# Redesigning a nanobody against a tick BEN domain protein

The target was a BEN domain-containing protein from Ixodidae: MQVHLGSDIHIPADKWQRLIDEPKDTLFVRKAAKAIWGLQNLYNRSITGTACRRYLYKGGGPGTSVKKALTPTKLQALKSAFEQHLEKYPSKVQNTKRRSNVNRYLADMLKVLKR

The starting nanobody, numbered sequentially rather than by an antibody scheme: QVQLVESGGGLVQAGGSLRLSCAASGRTSSIKLMGWFRQAQGKEREFVATIVRRGGISYYTNSVKGRFTISRDDATNTVYLQMNSLKPEDTAIYYCAARNTTSVAKVSKAEGYLYWGQGTQVTVSS

Co-folded model of the target and the binder:
Amino acid sequence: MQVHLGSDIHIPADKWQRLIDEPKDTLFVRKAAKAIWGLQNLYNRSITGTACRRYLYKGGGPGTSVKKALTPTKLQALKSAFEQHLEKYPSKVQNTKRRSNVNRYLADMLKVLKR
Amino acid sequence: QVQLVESGGGLVQAGGSLRLSCAASGRTSSIKLMGWFRQAQGKEREFVATIVRRGGISYYTNSVKGRFTISRDDATNTVYLQMNSLKPEDTAIYYCAARNTTSVAKVSKAEGYLYWGQGTQVTVSS
């Protein structure tokens, strides 16, 4: 059995079960990102993609290192998964605030993977 | 106290397409998942697909992934099963089913579903 998270994003049901059993918002987002992208595909990424600041300041040509954006369809799949997490684990924190933290949790995780 | 009514079944040639609909009525506010099972003659009822009411998550049996798409219109409490690239082995009675939990446990098991429709026949000729 496969779980469809949107677009062409599918994960095995046993992986989904382990993911949805995580009650903490931050840990859920980190586990979901690893499940959707794979750990290796998360290195040297940012949510929106950024041109290297050196390139911008120097007016130089291409060839400087840039961070690639997270794949938009996979990001939407993570947000769809987060909606199920919100439904399973109610909190005194409003869900609109919990949703607004998702990009920050992702950004923090991506920074740690950089080292 | 929940009624499920299927429509859209019929006879189609192999490679063809059909779209099934299931309209839910009654006290539908407790429904968390709606989906489809099928039963071929002489076989046990098997899971096809189910969709969560909110969030766009859906579940598929492996044999229909990439060919079948489940979707939901929450305003009308209706789910659809778009069946493409149909094969003779897809021939079955298709049952709409609904449950009151988003739990992954028994999501592919008939015993995990509380409400059932009457079924609609899908026949795929070679």

All structures and binding changes here were predicted by computation, not measured.

1. The first design made the substitution R54V in the binder's CDR2, where R54 had a backbone hydrogen bond to target Q84 and sat near target R99. Predicted binding stayed about the same, so the starting nanobody remained the current lead. Valine kept the hydrogen bond, and removing a positive charge near R99 apparently did little by itself.

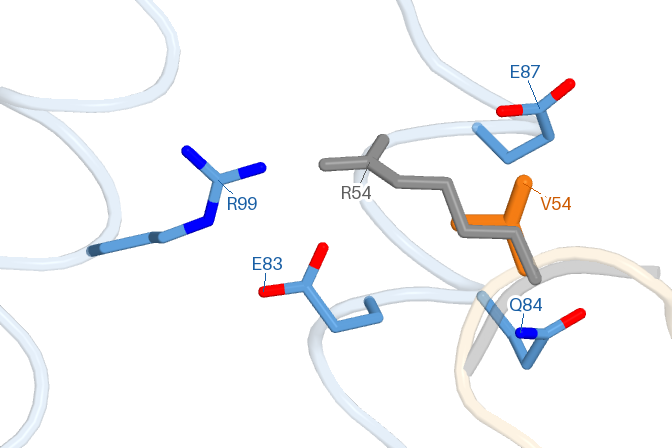
R54V beside target E83, Q84, E87 and R99, with the old side chain gray, the new one orange and target residues blue. These views use one predicted model apiece and draw its polar contacts as dashes; only those that persist from model to model count as bonds in the text.

2. The binder was altered by R54E+Y59L+V107I. Besides R54's link to target Q84, this involved Y59, which lay against target M1, V3 and W16 and hydrogen-bonded to W16, and CDR3's V107, which touched M1. The modelled grip loosened greatly. No reliable pose emerged, though losing the tyrosine's ring and hydroxyl was a plausible cause.

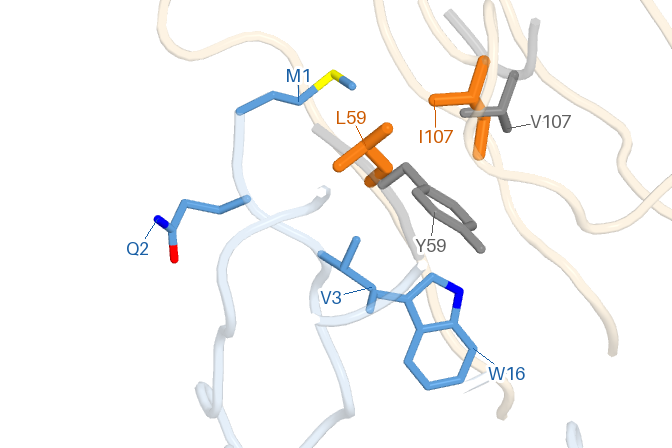
Y59L and V107I with target M1, Q2, V3 and W16.

3. R54V+S58M paired the earlier valine with a change at CDR2's S58, which bonded backbone to backbone with target H4 and made another hydrogen bond to it. The prediction was strongly favorable, and this became the current lead. M58 kept the backbone pairing and rested against H4, while binder V54, T102 and V104 gained contact with target E83, E87 and W16, respectively. Since R54V alone had been neutral, methionine covering the histidine ring probably made the difference, perhaps with the valine's help.

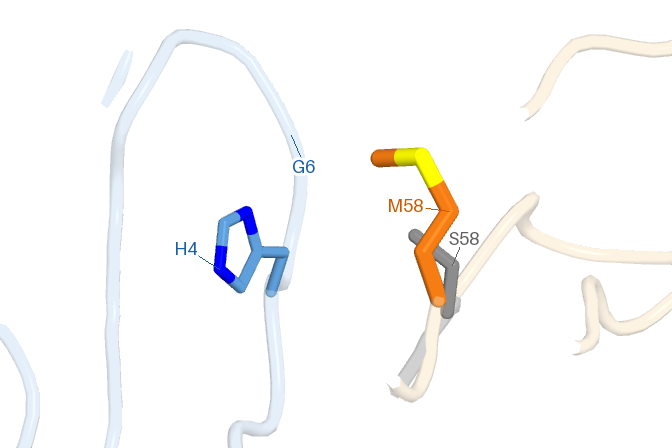
S58M with target H4 and G6.

4. V52S+I57M+M58R changed CDR2 where V52 touched target Q84, I57 nestled among L5, W16 and Q84, and M58 covered H4. With these substitutions, predicted binding weakened sharply, and the complex could not be placed with confidence. Disrupted nonpolar packing was a likely reason, but no single substitution could be blamed.

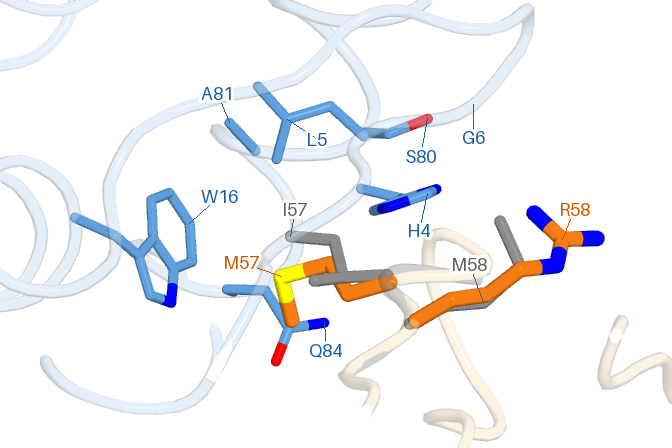
I57M and M58R overlaid on the earlier pose, with target H4, L5, W16 and Q84.

5. S108D replaced a CDR3 serine that only grazed target M1. Compared with the current lead, it produced roughly equivalent computed binding and was not kept. D108 settled against M1, and binder Y59 and T102 gained hydrogen bonds to target Q84 as V52 lost contact with it. These shifts may have cancelled out.

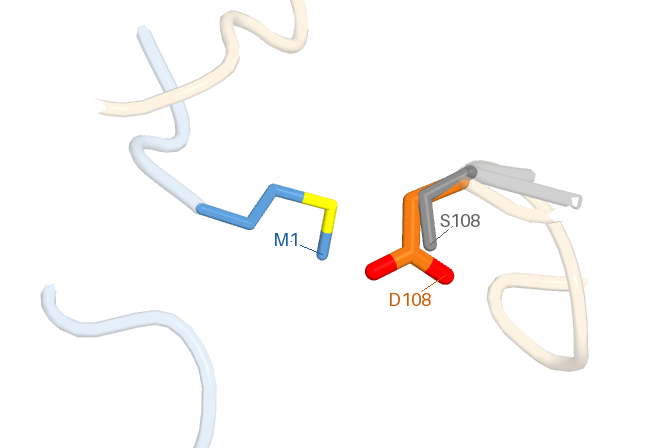
S108D with target M1.

6. Next came V52T+T102N+A105R. V52 touched target Q84, while in CDR3, T102 met target E87 and A105 brushed Q17. Predicted binding went up, and all three substitutions entered the current lead. T52 hydrogen-bonded to Q84, N102 bonded to both Q84 and E87, and binder V54 reached E87, but R105 found no stable partner. Matching polar side chains to this polar patch probably helped, though none was tested alone.

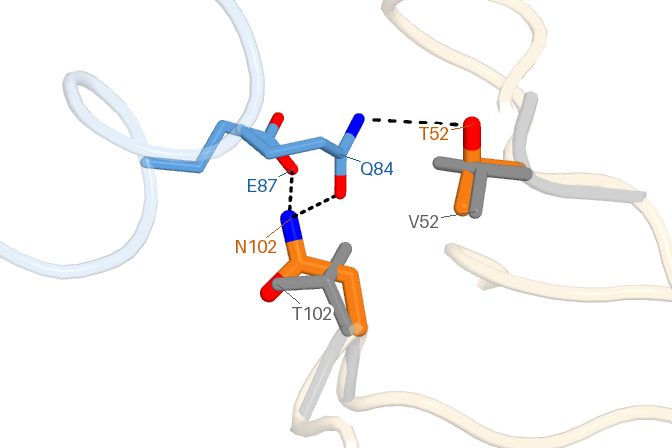
T102N and V52T with target Q84 and E87.

7. The substitutions I57L+Y59N+V107I altered I57, which lay against target L5, W16, S80 and Q84, along with Y59 over M1, V3 and W16 and V107 beside M1. The expected grip became far looser. Without a trustworthy pose, the cause stayed uncertain, but asparagine seemed too small and polar to replace the tyrosine ring.

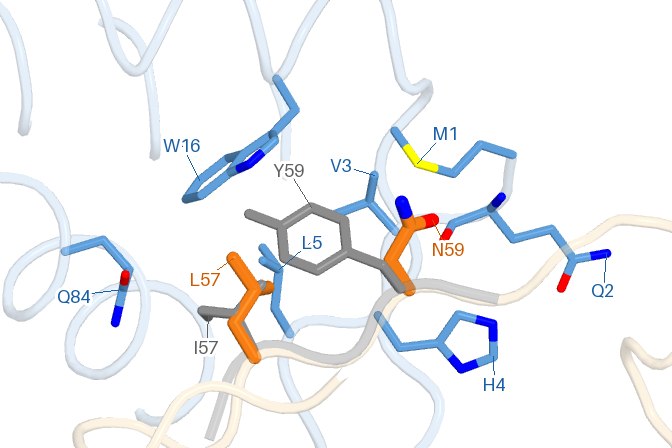
I57L and Y59N overlaid on the earlier pose, with target M1, V3, L5, W16 and Q84.

8. G55Y put an aromatic ring on a CDR2 glycine that skimmed target S80, E83 and Q84. The computed effect was strongly unfavorable, with no convincing bound arrangement. Because this substitution came alone, it suggested that the loop either lacked room beside the target helix or needed a backbone shape that glycine adopts easily.

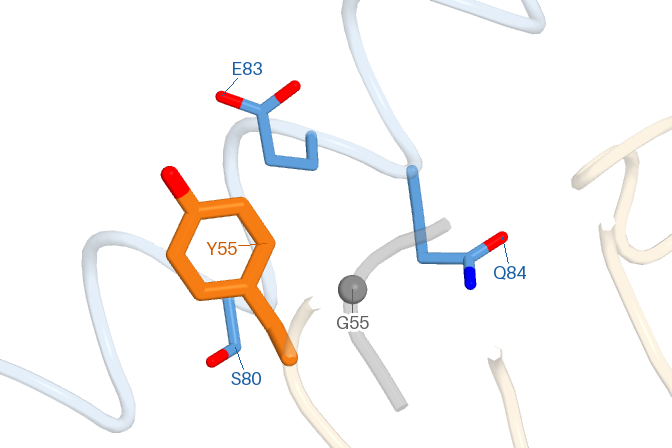
G55Y with target S80, E83 and Q84.

9. R53K+G55R+Y59D changed R53, which had no lasting target contact, together with the glycine beside the helix and the tyrosine over target M1, V3 and W16. With this set, predicted binding weakened severely and the pose was unresolved. Crowding at position 55 or a charge against the nonpolar patch could each have been responsible.

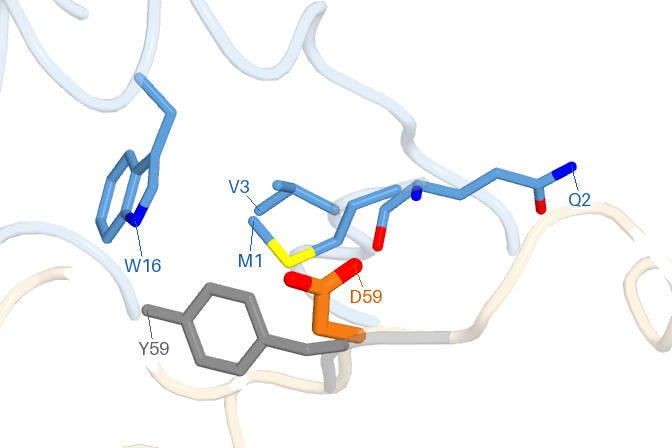
Y59D overlaid on the earlier pose, with target M1, Q2, V3 and W16.

10. G55W+Y59S enlarged the glycine near target S80, E83 and Q84 and shrank the tyrosine bonded to target W16. Against the current lead, it produced much looser modelled binding and no dependable structure. Tryptophan probably fitted poorly beside the helix, while serine could cover little of the tyrosine's surface.

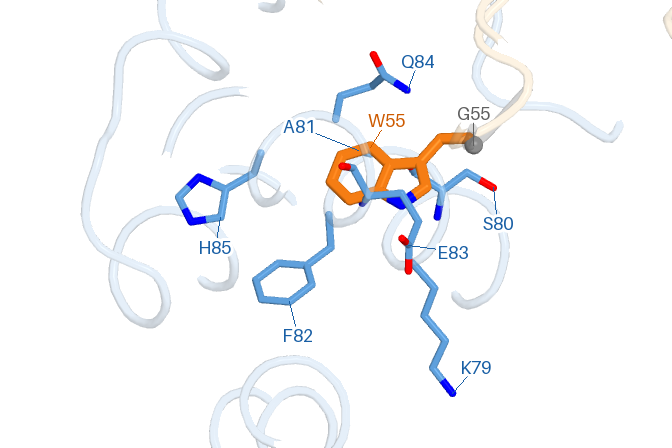
G55W overlaid on the earlier pose, with target K79 through H85.

11. S103D added a negative charge at a CDR3 serine with no consistent target contact. Predicted binding rose, making this the current lead. D103 did not engage the target either, but binder R105 now lay against target Q17 and formed a salt bridge with D21. Binder V104 reached target I20, and N62 hydrogen-bonded to Q2. Meanwhile, binder K32 lost its salt bridge to target E87, and N102 its packing against Q84. The benefit seemed indirect, perhaps through a repositioned CDR3.

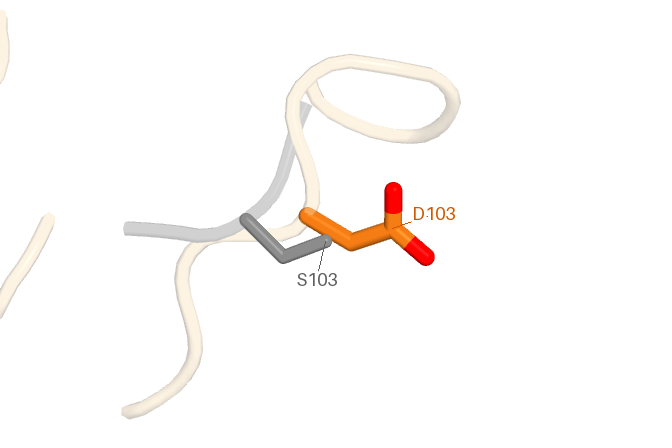
S103D, with no target residue close enough to be drawn.

12. The binder next received M58N+V104I, where M58 covered target H4 and V104 sat among target W16, Q17 and I20. Its computed grip slackened greatly, leaving no credible pose to inspect. Asparagine may have given up methionine's packing, or isoleucine may have overfilled a snug site.

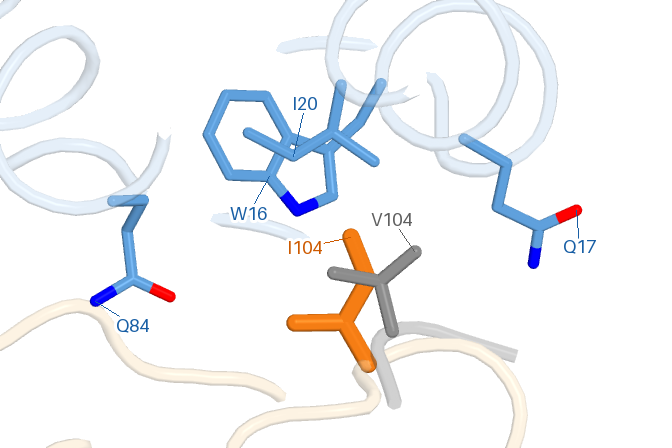
V104I overlaid on the earlier pose, with target W16, Q17, I20 and Q84.

13. N102L+R105H replaced the asparagine bonded to target Q84 and E87 and the arginine that met Q17 and D21. The prediction was unfavorable. L102 touched Q84 without hydrogen bonds, and H105 stayed against Q17 but traded the D21 salt bridge for a hydrogen bond. Binder K32 regained its bridge to E87, while F47 left target M1. Weaker polar pairing at either substituted site could explain the decline.

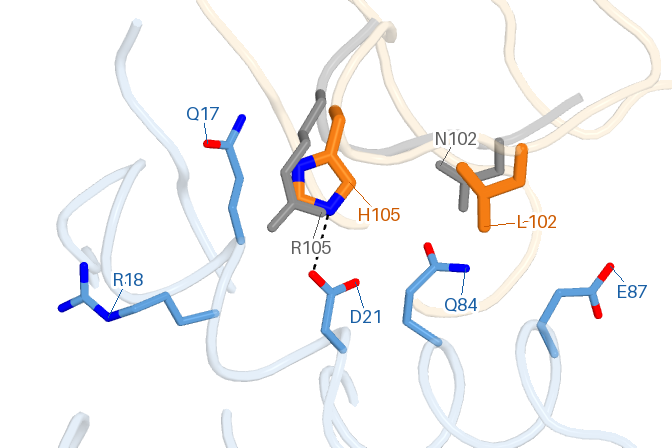
R105H and N102L with target Q17, R18, D21, Q84 and E87.

14. G55L+V104F+V107I added bulk at the glycine near target S80, the valine against W16, Q17 and I20, and the valine on M1. With these changes, expected binding weakened drastically, and the nanobody's placement was uncertain. Crowding was a reasonable guess, consistent with the earlier substitutions at G55.

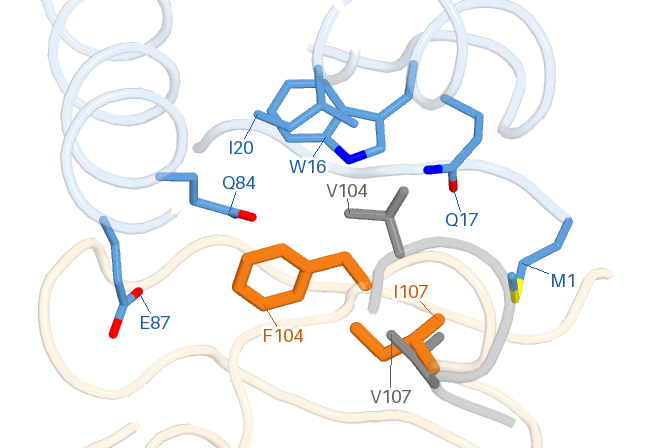
V104F and V107I with target M1, W16, Q17 and I20.

15. R105I changed only the arginine that leaned on target Q17 and paired with D21. Relative to the current lead, it produced far looser predicted binding. I105 still touched Q17, but the salt bridge vanished, binder V104 lost target W16 and Q17, and F47 lost M1. The charge pair probably helped anchor CDR3, which would also fit the milder loss in the design with a hydrogen-bonding histidine here.

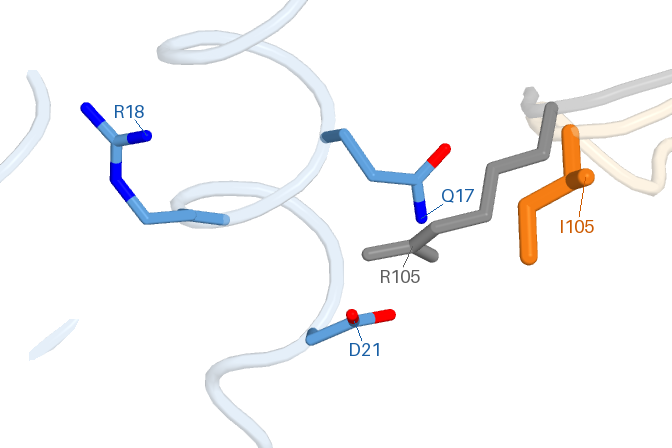
R105I with target Q17, R18 and D21.

16. K32F+G55A replaced the CDR1 lysine resting on target E87 and added a methyl group to the glycine near S80, E83 and Q84. Modelled binding fell steeply. F32 still met E87 and A55 pressed against E83 and Q84, but binder V54 lost its E83 contact and its backbone bond to Q84, and N62 lost its bond to target Q2. Even alanine may have displaced the loop, although K32F could have contributed.

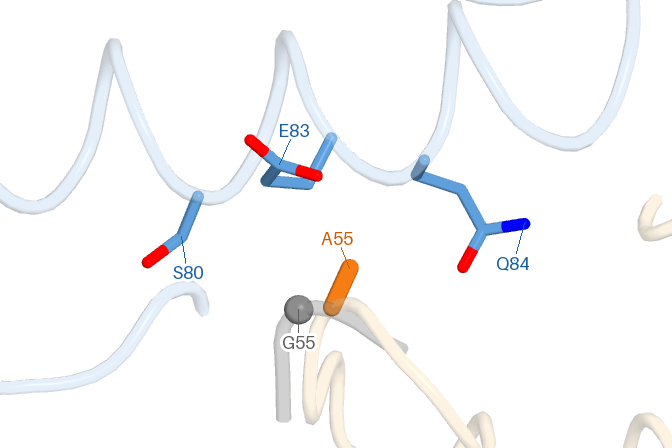
G55A with target S80, E83 and Q84.

The best overall was design 11, carrying V52T+R54V+S58M+T102N+S103D+A105R. It had a confidently modelled interface and was predicted to bind far better than the starting nanobody.

Its sequence: QVQLVESGGGLVQAGGSLRLSCAASGRTSSIKLMGWFRQAQGKEREFVATITRVGGIMYYTNSVKGRFTISRDDATNTVYLQMNSLKPEDTAIYYCAARNTNDVRKVSKAEGYLYWGQGTQVTVSS

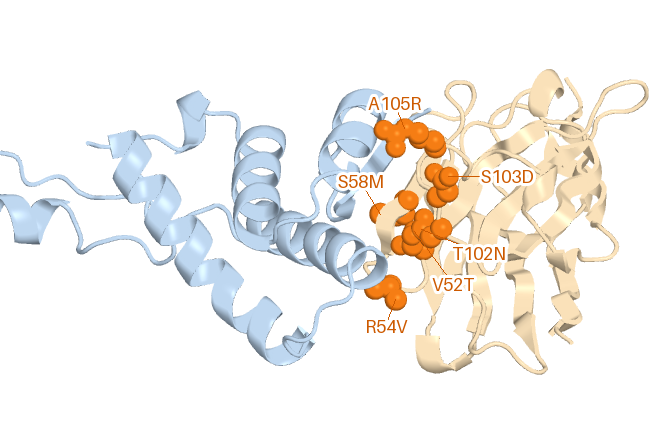
The whole final complex, with the target pale blue, the binder pale orange and side chains that differ from the start as orange spheres.

Against this target, the predictions favored a binder that paired with the N-terminal strand, joining the backbones of binder M58 and Y60 to target H4 and Q2, with methionine covering H4. Binder I57, Y59 and V104 supplied nonpolar packing around target W16, while F47 and V107 met M1.

Along the target helices, the predictions favored a compact threonine at binder position 52, valine at 54, a hydrogen-bonding asparagine at 102 facing Q84 and E87, and arginine at 105 to reach D21. Aspartate at 103 helped without touching the target.

The clearest things to avoid were bulk at G55, where every design lacking glycine fared far worse, and a nonpolar replacement for R105. The predictions also argued for leaving I57, M58, Y59, V104 and V107 alone, though those were only replaced alongside other substitutions.